Designing an antibody against a y4mF-family transcriptional regulator

The first thing you noticed about this site was an arginine. It sat on a helix, with its positive charge turned toward the antibody, and both antibody chains reached it. The target was a transcriptional regulator of the y4mF family, from Eubacteriales, and the sequence shown may be only one domain of it.

The target sequence: MLASVKNDKVKIGDNLRIVREEKSLTQEKLAEKMDVDRQTVYRMEKGNYSMETFLVATLVLKVNLQDLLPKRYVHIEAEKSESQVDNICNEIRQMPEQDQAFVVGAMQNAKEYLEFTKKQKH

The starting antibody, heavy chain and then light chain: VH: QVQLQESGAELVRPGASVKLSCKASGYTFNLYYMNWVKQRPGQGLEWIGNIDPGNGDTNYNQKFKDKATLTVDKSSNTAYIQLSSPTSEDSAVYYCTRDTVKNSYWGQGTTLTVSA VL: DIQLTQSPALMSASPGEKVTMTCSASSSVSNIYWYQQKPRSSPKPWIYLSSKLASGVPARFSGSGSGTSYSLTISSMEAEDAATYYCQQDYDEPLTFGGGTKLELK

A model of the two together, with the target as the first chain:
């Protein structure tokens, strides 16, 4: 059991490296933001880190903890997503910003129309 | 405030093992590597190695691998360097350092004199 | 091992002169750190990430360079700047320092 957890720490470290690279940060720049040395970031990305170092990294990188964890620690059921509104919001969040603005505008127009029709009953 | 307080000067005979200490305060000891640096009179600085106080892992400059042993005592926030079989070439000032990218904190240095 | 070569080993400058010293790496590094050391004192961090001034360092100091070639510059020498300056790399183990440049007041 402990050996498999050590493998998970390595995977989490690699996921941190991927996030750092996606944000176009060097190890040195991330270390500067975390107020540690570069070796600390290097070894963290190889799976050798304290909980404190890990948490500081997630705060600096602004990444959700569940996005770093191996799948076996993430317990999310497909059936738990019952709201169409939640699903649509998640889809909108995945869109490019230009498309998000368009969809939000369309939703606002629809809302205004519905408010208008309610007032016509009087 | 970060402070590294090193042990006092040592005078030893050749071959008499010696252990120097560095007491850290003002920061979380286990989160940062502790480095050791040697400076001989009139010469430059040499990195000896470092130690991760959280798990005891060490990394040595190969030049010092058979000379120096780095340890820590987490309960007292103290790092140690032990020099085996000292010779006159080991006479130097020994510094402990705790580095980040922005900040480098150095102890005041411990002078070791190895005298026949 | 990455060797750092500092030039010159010894130099003098009069007050007001521009001072430039160099640090050459035997292979490419990502950054260089600079330290100032005065007699009977531990080294003080001076420049980090090649070009950023450590806390309390006067603005007349600057650092530049990339790859294998780095420099420290004092725009106008002052008496208090007389010291030995060391460069250091942390790109690869063992961490290494340059041999130092001793700067004297003329």
């Amino acid at each position: 059991m402990l050996a498999s957890v050590k493998n998970d720490k390595v995977k989490i470290g690699d996921n941190l490296r991927i996030v750092r690279e996606e944000k176009s940060l060097t190890q040195e720049k991330l270390a500067e933001k975390m107020d540690v040395d570069r070796q600390t970031v290097y070894r963290m990305e190889k799976g050798n880190y304290s909980m404190e170092t890990f948490l500081v990294a997630t705060l600096v990188l602004k990444v959700n903890l569940q996005d770093l964890l191996p799948k076996r620690y993430v317990h999310i059921e497909a059936e738990k997503s019952e709201s169409q509104v939640d699903n649509i919001c998640n889809e909108i969040r995945q869109m490019p910003e230009q498309d998000q603005a368009f969809v939000v505008g369309a939703m606002q127009n629809a809302k205004e129309y519905l408010e208008f029709t309610k007032k016509q009953k009087h | 405030q970060v402070q590294l307080q090193e042990s006092g000067a040592e005078l030893v005979r050749p071959g008499a093992s010696v252990k120097l200490s560095c007491k850290a305060s003002g920061y979380t000891f286990n989160l940062y590597y502790m480095n050791w640096v040697k400076q001989r009179p009139g010469q430059g600085l040499e990195w000896i190695g470092n130690i991760d106080p959280g798990n005891g892992d060490t990394n040595y400059n190969q030049k010092f691998k058979d000379k120096a042993t780095l340890t820590v005592d987490k309960s007292s926030n103290t790092a140690y360097i032990q020099l085996s079989s000292p010779t006159s070439e080991d006479s130097a000032v020994y510094y402990c350092t705790r580095d980040t990218v922005k900040n480098s904190y150095w102890g005041q240095g411990t002078t070791l004199t190895v005298s026949a | 091992d990455i060797q750092l070569t500092q030039s010159p080993a010894l130099m003098s400058a009069s007050p007001g002169e521009k001072v430039t010293m160099t640090c050459s790496a035997s292979s490419s590094v990502s950054n260089i750190y600079w330290y100032q050391q005065k007699p009977r004192s531990s080294p003080k961090p001076w420049i980090y990430l090649s070009s950023k001034l450590a806390s309390g360092v006067p603005a007349r100091f600057s650092g530049s360079g990339s790859g294998t070639s780095y420099s420290l510059t004092i725009s106008s020498m002052e008496a208090e700047d007389a010291a030995t300056y060391y460069c250091q790399q942390d790109y690869d183990e063992p961490l290494t320092f340059g041999g130092g440049t001793k700067l004297e007041l003329k």

That arginine was the target's R43. Its helix also carried R38, Q39 and T40. Beside it ran a loop, D35, V36 and D37, and behind that lay an acidic helix with E28 and E32. A second patch, farther along the target, was made of N48, Y49 and S50 in a loop and E52, T53 and V56 on the next helix.

In the starting model, heavy-chain Y33 and N59 and light-chain E93 all met R43, while the CDR-H3 loop lay along D35 to D37. Please keep in mind that every structure and every binding outcome here was computed by a prediction model; they are presumably reasonable guesses, and nothing was measured.

The first variant was heavy-chain N50D plus light-chain S30G plus light-chain E93R. N50, in CDR-H2, had no steady contact with the target. S30, in CDR-L1, hydrogen-bonded to E28, and E93, in CDR-L3, formed a salt bridge with R43. All told, the N50D + S30G + E93R variant was predicted to bind the target more weakly, so the parent sequence stayed as it was. The model did not place this variant reliably, so its new contacts can't be read. A likely contributor was E93R, which put a positive charge where a negative one had faced R43, but the three mutations were not separated.

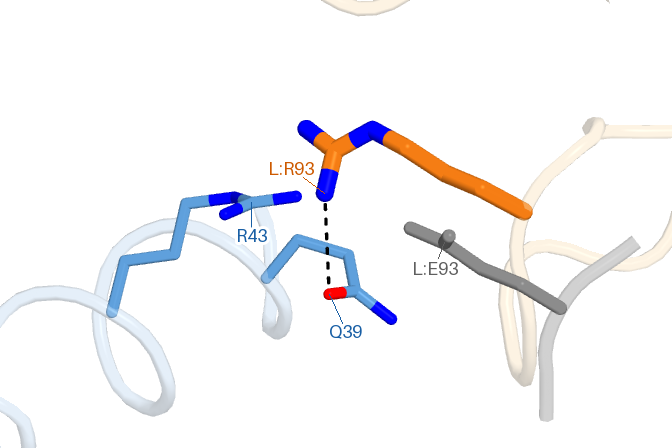
Close-up of light-chain E93R near the target's Q39 and R43, with the old side chain in gray, the new one in orange and the target's residues in blue. These views use one predicted model apiece and draw its polar contacts as dashes; only those that persist from model to model count as bonds in the text.

Next came three heavy-chain mutations, Y32F + T100D + V101R. Y32, in CDR-H1, lay against V36. In CDR-H3, T100 hydrogen-bonded to D35 and touched V36, while V101 nestled against A31, E32 and D37 and shared a backbone-to-backbone hydrogen bond with V36. The thing to know about Y32F + T100D + V101R is that it was predicted to weaken the interaction with the target. The parent sequence was kept. Again the model gave no dependable placement. T100D may have hurt by bringing an acid up to the acidic D35, though the variant could not single it out.

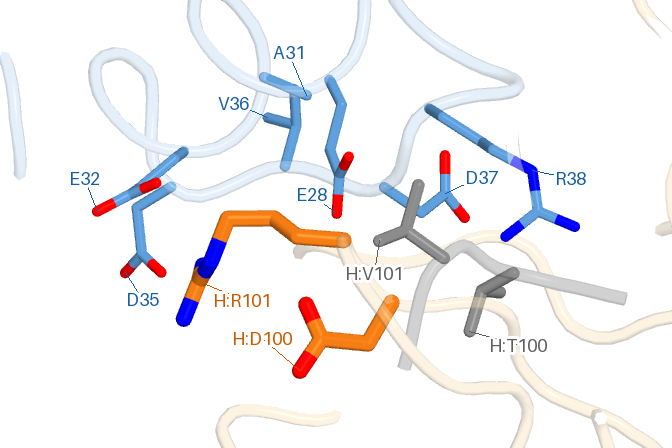
Close-up of heavy-chain V101R and T100D, with the target's E28, A31, E32, D35, V36, D37 and R38.

The third variant joined heavy-chain N50Q to light-chain D90E + Y91W. N50 still had no steady contact. D90 and Y91, neighbors in CDR-L3, each hydrogen-bonded to R38 through the backbone. What N50Q + D90E + Y91W produced, where the target is concerned, was weaker predicted binding, and the parent sequence did not change. With no trustworthy pose, the contacts explained little. The greater bulk of E90 and W91 may have disturbed that stretch of loop, but this is only a possibility.

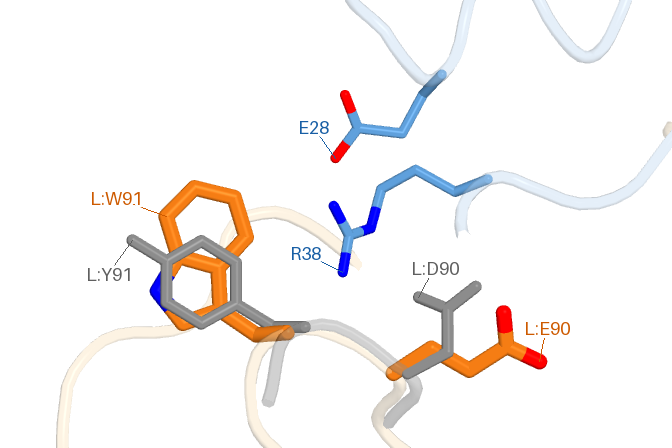
Close-up of light-chain D90E and Y91W, laid onto the earlier design's pose, with the target's E28 and R38.

Then a single mutation, heavy-chain Y32N. The tyrosine, as before, rested on V36. What happened to binding with Y32N is that it went down, by the model's estimate, and the parent sequence held. The new asparagine could not be placed with confidence. The likely reason is that a small polar side chain offers a valine much less than an aromatic ring does.

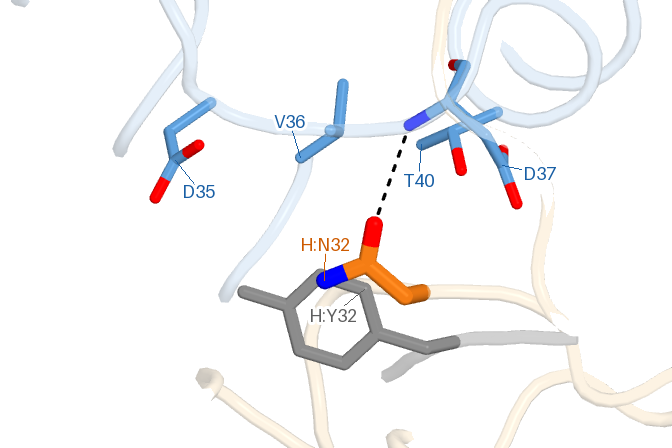
Close-up of heavy-chain Y32N, with the target's D35, V36, D37 and T40.

The fifth variant carried heavy-chain T28Y + L31F and light-chain D92K. T28, in CDR-H1, and D92, in CDR-L3, had no steady contact, while L31, also in CDR-H1, lay against E52. All told, the T28Y + L31F + D92K variant was predicted to bind the target more strongly, and it became the new parent sequence. Y28 now touched E52 and hydrogen-bonded to it. F31 reached V36, E52, T53 and V56, and K92 only grazed R38. Y32 gave up its close contact with V36. The extra aromatic surface on the second patch probably helped, but the gain belonged to the three together.

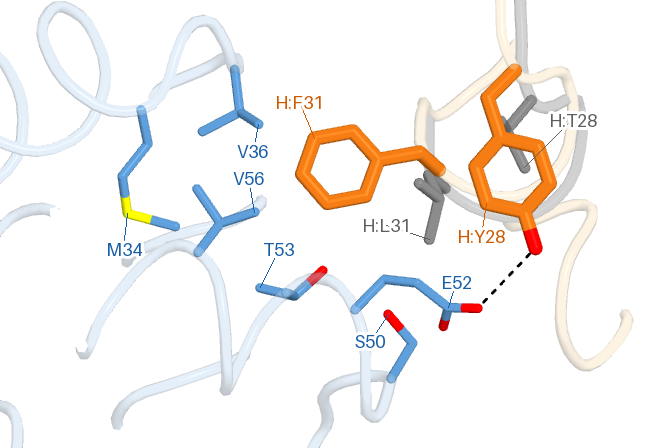
Close-up of heavy-chain L31F and T28Y, with the target's M34, V36, S50, E52, T53 and V56.

Light-chain E93L came next, on its own. In the new parent sequence, E93 touched Q39 and held its salt bridge with R43. The thing to know about E93L is that it was predicted to weaken the interaction with the target, so E93 was retained. L93 still lay against Q39, but the salt bridge was gone. Leucine has no charge to offer an arginine, and here no other mutation clouded the reading.

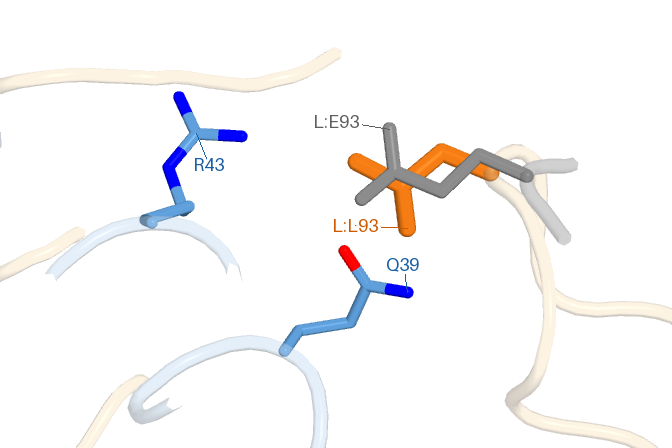
Close-up of light-chain E93L, with the target's Q39 and R43.

The seventh variant was heavy-chain F31I plus light-chain L49I + L95A. F31 spanned V36, E52, T53 and V56. L49, in CDR-L2, sat on E28, and L95, in CDR-L3, just brushed Q39. What F31I + L49I + L95A produced, where the target is concerned, was weaker predicted binding, and the parent sequence stayed. I31 kept only E52, I49 grazed E32, and A95 had no steady contact. A few hydrogen bonds appeared elsewhere, including one from heavy-chain N50 to Q39. The loss of nonpolar surface at several points probably outweighed them.

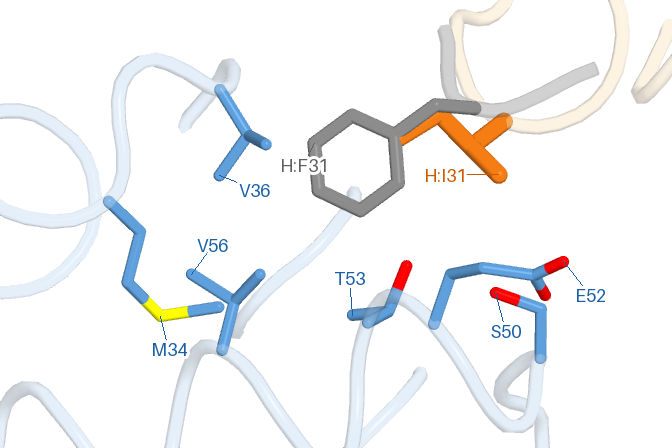
Close-up of heavy-chain F31I, with the target's M34, V36, S50, E52, T53 and V56.

Heavy-chain D99N was another single mutation. D99, at the start of CDR-H3, came only lightly near D37. What happened to binding with D99N is that it went up, in the model's prediction, and N99 joined the parent sequence. The new asparagine did little more than brush V36 and D37. Contacts alone hardly explain the gain, but removing a negative charge close to the acidic D37 may have eased some repulsion.

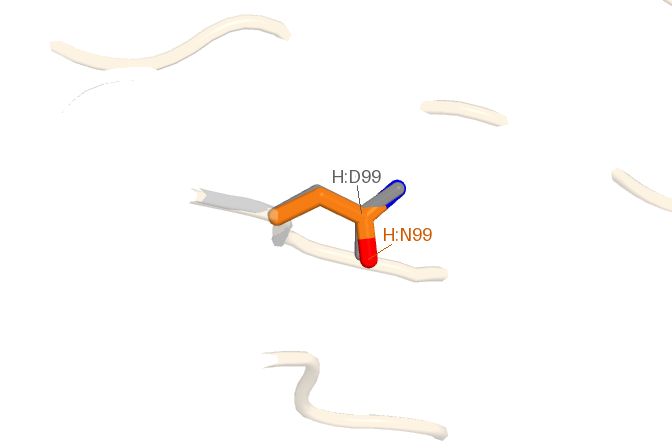
Close-up of heavy-chain D99N, where no target residue is close enough to be drawn.

The ninth variant combined heavy-chain N55D + D57E with light-chain Y91G. N55 and D57, in CDR-H2, both skimmed N48, and Y91 made its backbone hydrogen bond to R38. All told, the N55D + D57E + Y91G variant was predicted to bind the target far more weakly, and the parent sequence was left alone. Yet E57 gained a hydrogen bond to N48, and G91 kept the one to R38. Light-chain S30 lost its hydrogen bond to E28. Those changes don't account for so large a drop. Removing the whole tyrosine side chain may have loosened the loop, but the variant did not isolate it.

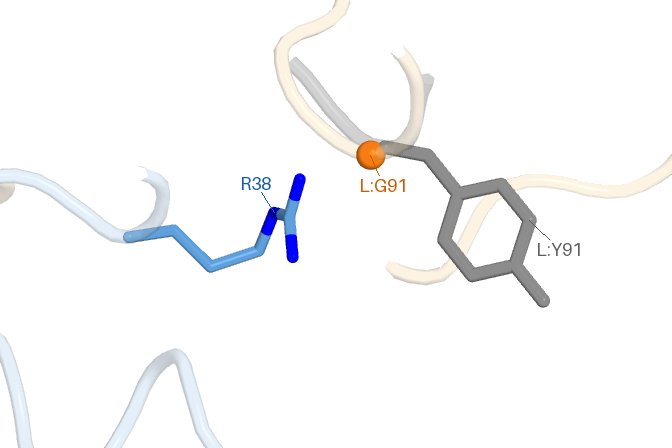
Close-up of light-chain Y91G, with the target's R38.

Next was heavy-chain Y32R plus light-chain Y91W + E93W. Y32 was brushing D35, Y91 held R38 through its backbone, and E93 met Q39 and R43. The thing to know about Y32R + Y91W + E93W is that it was predicted to weaken the interaction with the target, and the parent sequence carried on unchanged. That may surprise you, because R32 formed a new salt bridge with D35, and W91 and W93 both touched the target. But the salt bridge from E93 to R43 was lost, as it had been with leucine, and that is a plausible part of the cost.

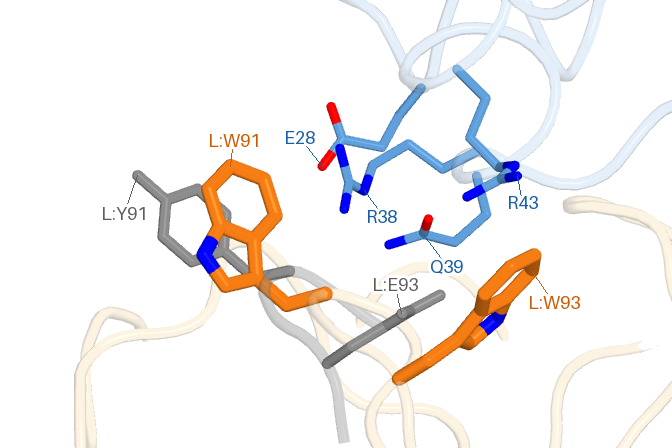
Close-up of light-chain Y91W and E93W, with the target's E28, R38, Q39 and R43.

Heavy-chain N50D then returned, this time alone. N50 had no steady contact in the parent sequence. What N50D produced, where the target is concerned, was tighter predicted binding, and D50 was carried forward. The aspartate formed a salt bridge with R43, and Y33 settled against the same arginine, while N59 lost its hydrogen bond there. An acid beside an arginine is a natural match, and that is the probable reason.

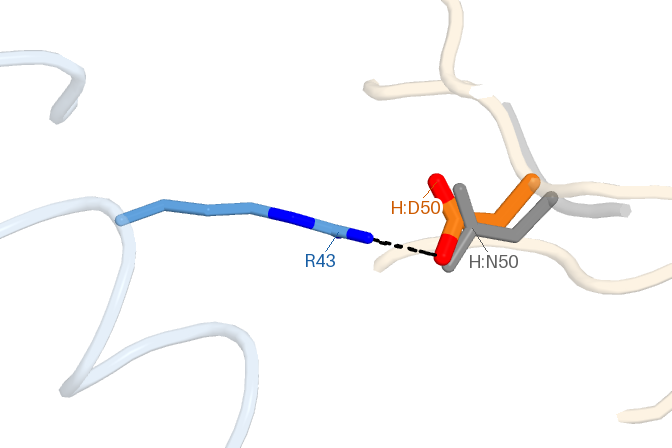
Close-up of heavy-chain N50D, with the target's R43.

The twelfth variant was heavy-chain Y32H + G56D plus light-chain I32V. Y32 lightly touched D35 and V36. G56, in CDR-H2, and I32, in CDR-L1, had no steady contact. What happened to binding with Y32H + G56D + I32V is that it went up, again as a prediction, and all three mutations entered the parent sequence. The new residues themselves made no notable new contacts. Instead, N55 hydrogen-bonded to the backbone of Y49 and touched S50, and D57 hydrogen-bonded to N48, while light-chain K52 lost its salt bridge with E32. The mutations may have acted indirectly, through the shape of CDR-H2, but which one mattered is unknown.

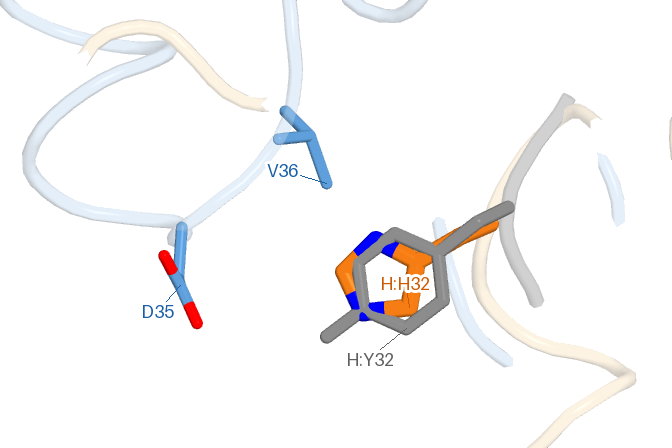
Close-up of heavy-chain Y32H, with the target's D35 and V36.

Heavy-chain F31S tested a position with plenty of contact: F31 lay across V36, E52, T53 and V56. All told, the F31S variant was predicted to bind the target about as well as before, and the parent sequence kept F31. S31 merely brushed V36, while H32 moved into closer contact with that valine. Perhaps H32 made up for part of the loss. Either way, a broad contact was not necessarily a valuable one.

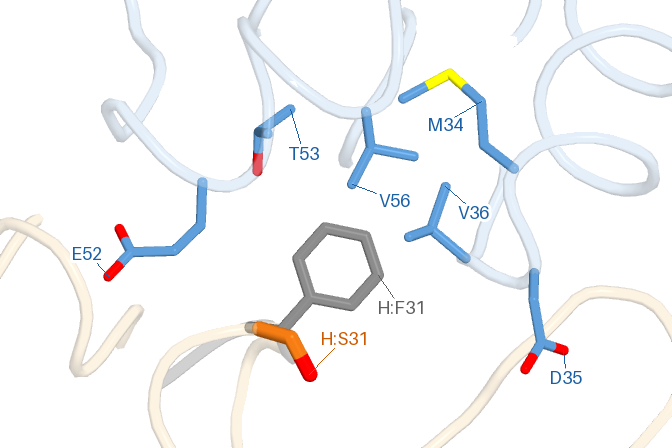
Close-up of heavy-chain F31S, with the target's M34, D35, V36, E52, T53 and V56.

The last variant was heavy-chain Y28L + F31L + N55R. Y28 touched E52 and hydrogen-bonded to it, F31 covered its usual four residues, and N55 held the backbone of Y49 and touched S50. The thing to know about Y28L + F31L + N55R is that it was predicted to weaken the interaction with the target, so the parent sequence stood. L31 kept the contacts of F31. L28 lost the hydrogen bond to E52, although N30 gained one. R55 still held Y49 but came near the target's K9, and that meeting of positive charges may have contributed.

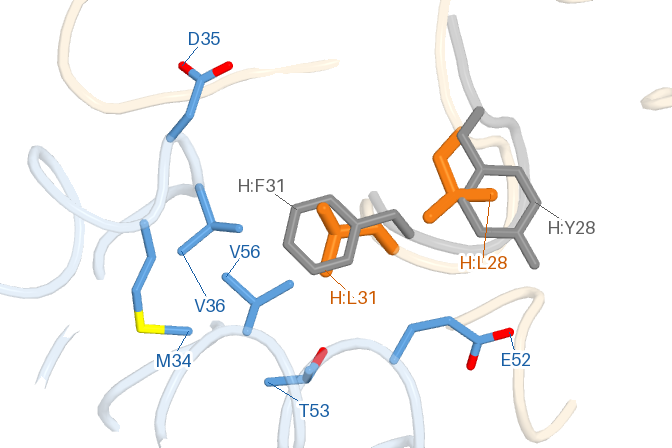
Close-up of heavy-chain F31L and Y28L, with the target's M34, D35, V36, E52, T53 and V56.

So the best design was the parent sequence left by the twelfth variant, predicted to bind far more strongly than the starting antibody. It carried heavy-chain T28Y, L31F, Y32H, N50D, G56D and D99N, and light-chain I32V and D92K.

The final antibody, heavy chain and then light chain: VH: QVQLQESGAELVRPGASVKLSCKASGYYFNFHYMNWVKQRPGQGLEWIGDIDPGNDDTNYNQKFKDKATLTVDKSSNTAYIQLSSPTSEDSAVYYCTRNTVKNSYWGQGTTLTVSA VL: DIQLTQSPALMSASPGEKVTMTCSASSSVSNVYWYQQKPRSSPKPWIYLSSKLASGVPARFSGSGSGTSYSLTISSMEAEDAATYYCQQDYKEPLTFGGGTKLELK

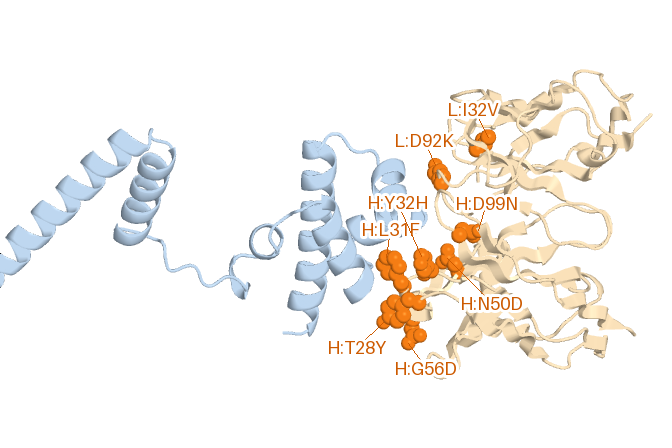
The whole final complex, with the target in pale blue, the binder in pale orange and the side chains that differ from the start as orange spheres.

What did this target want from a binder? The clearest answer was acid around R43. The predictions favored aspartate at heavy-chain 50 and glutamate at light-chain 93, and each had support from a mutation made alone. Leucine, tryptophan and arginine at light-chain 93 all came out worse, the last two in company.

Along the D35 to D37 loop, they favored a fitted CDR-H3, with T100 and V101 kept and a neutral asparagine at 99. At heavy-chain 32, asparagine alone was unfavorable, and histidine was accepted as part of a group. On the second patch, tyrosine at heavy-chain 28 and asparagine at 55 looked useful, though neither was tested alone. Position 31 was forgiving, since serine did about as well as phenylalanine.

In CDR-L3, Y91 looked worth keeping, because every variant that replaced it was predicted to be weaker, though always alongside other mutations. The things to avoid were losing the acid that faces R43 and, more tentatively, adding acid beside D35 or positive charge near K9.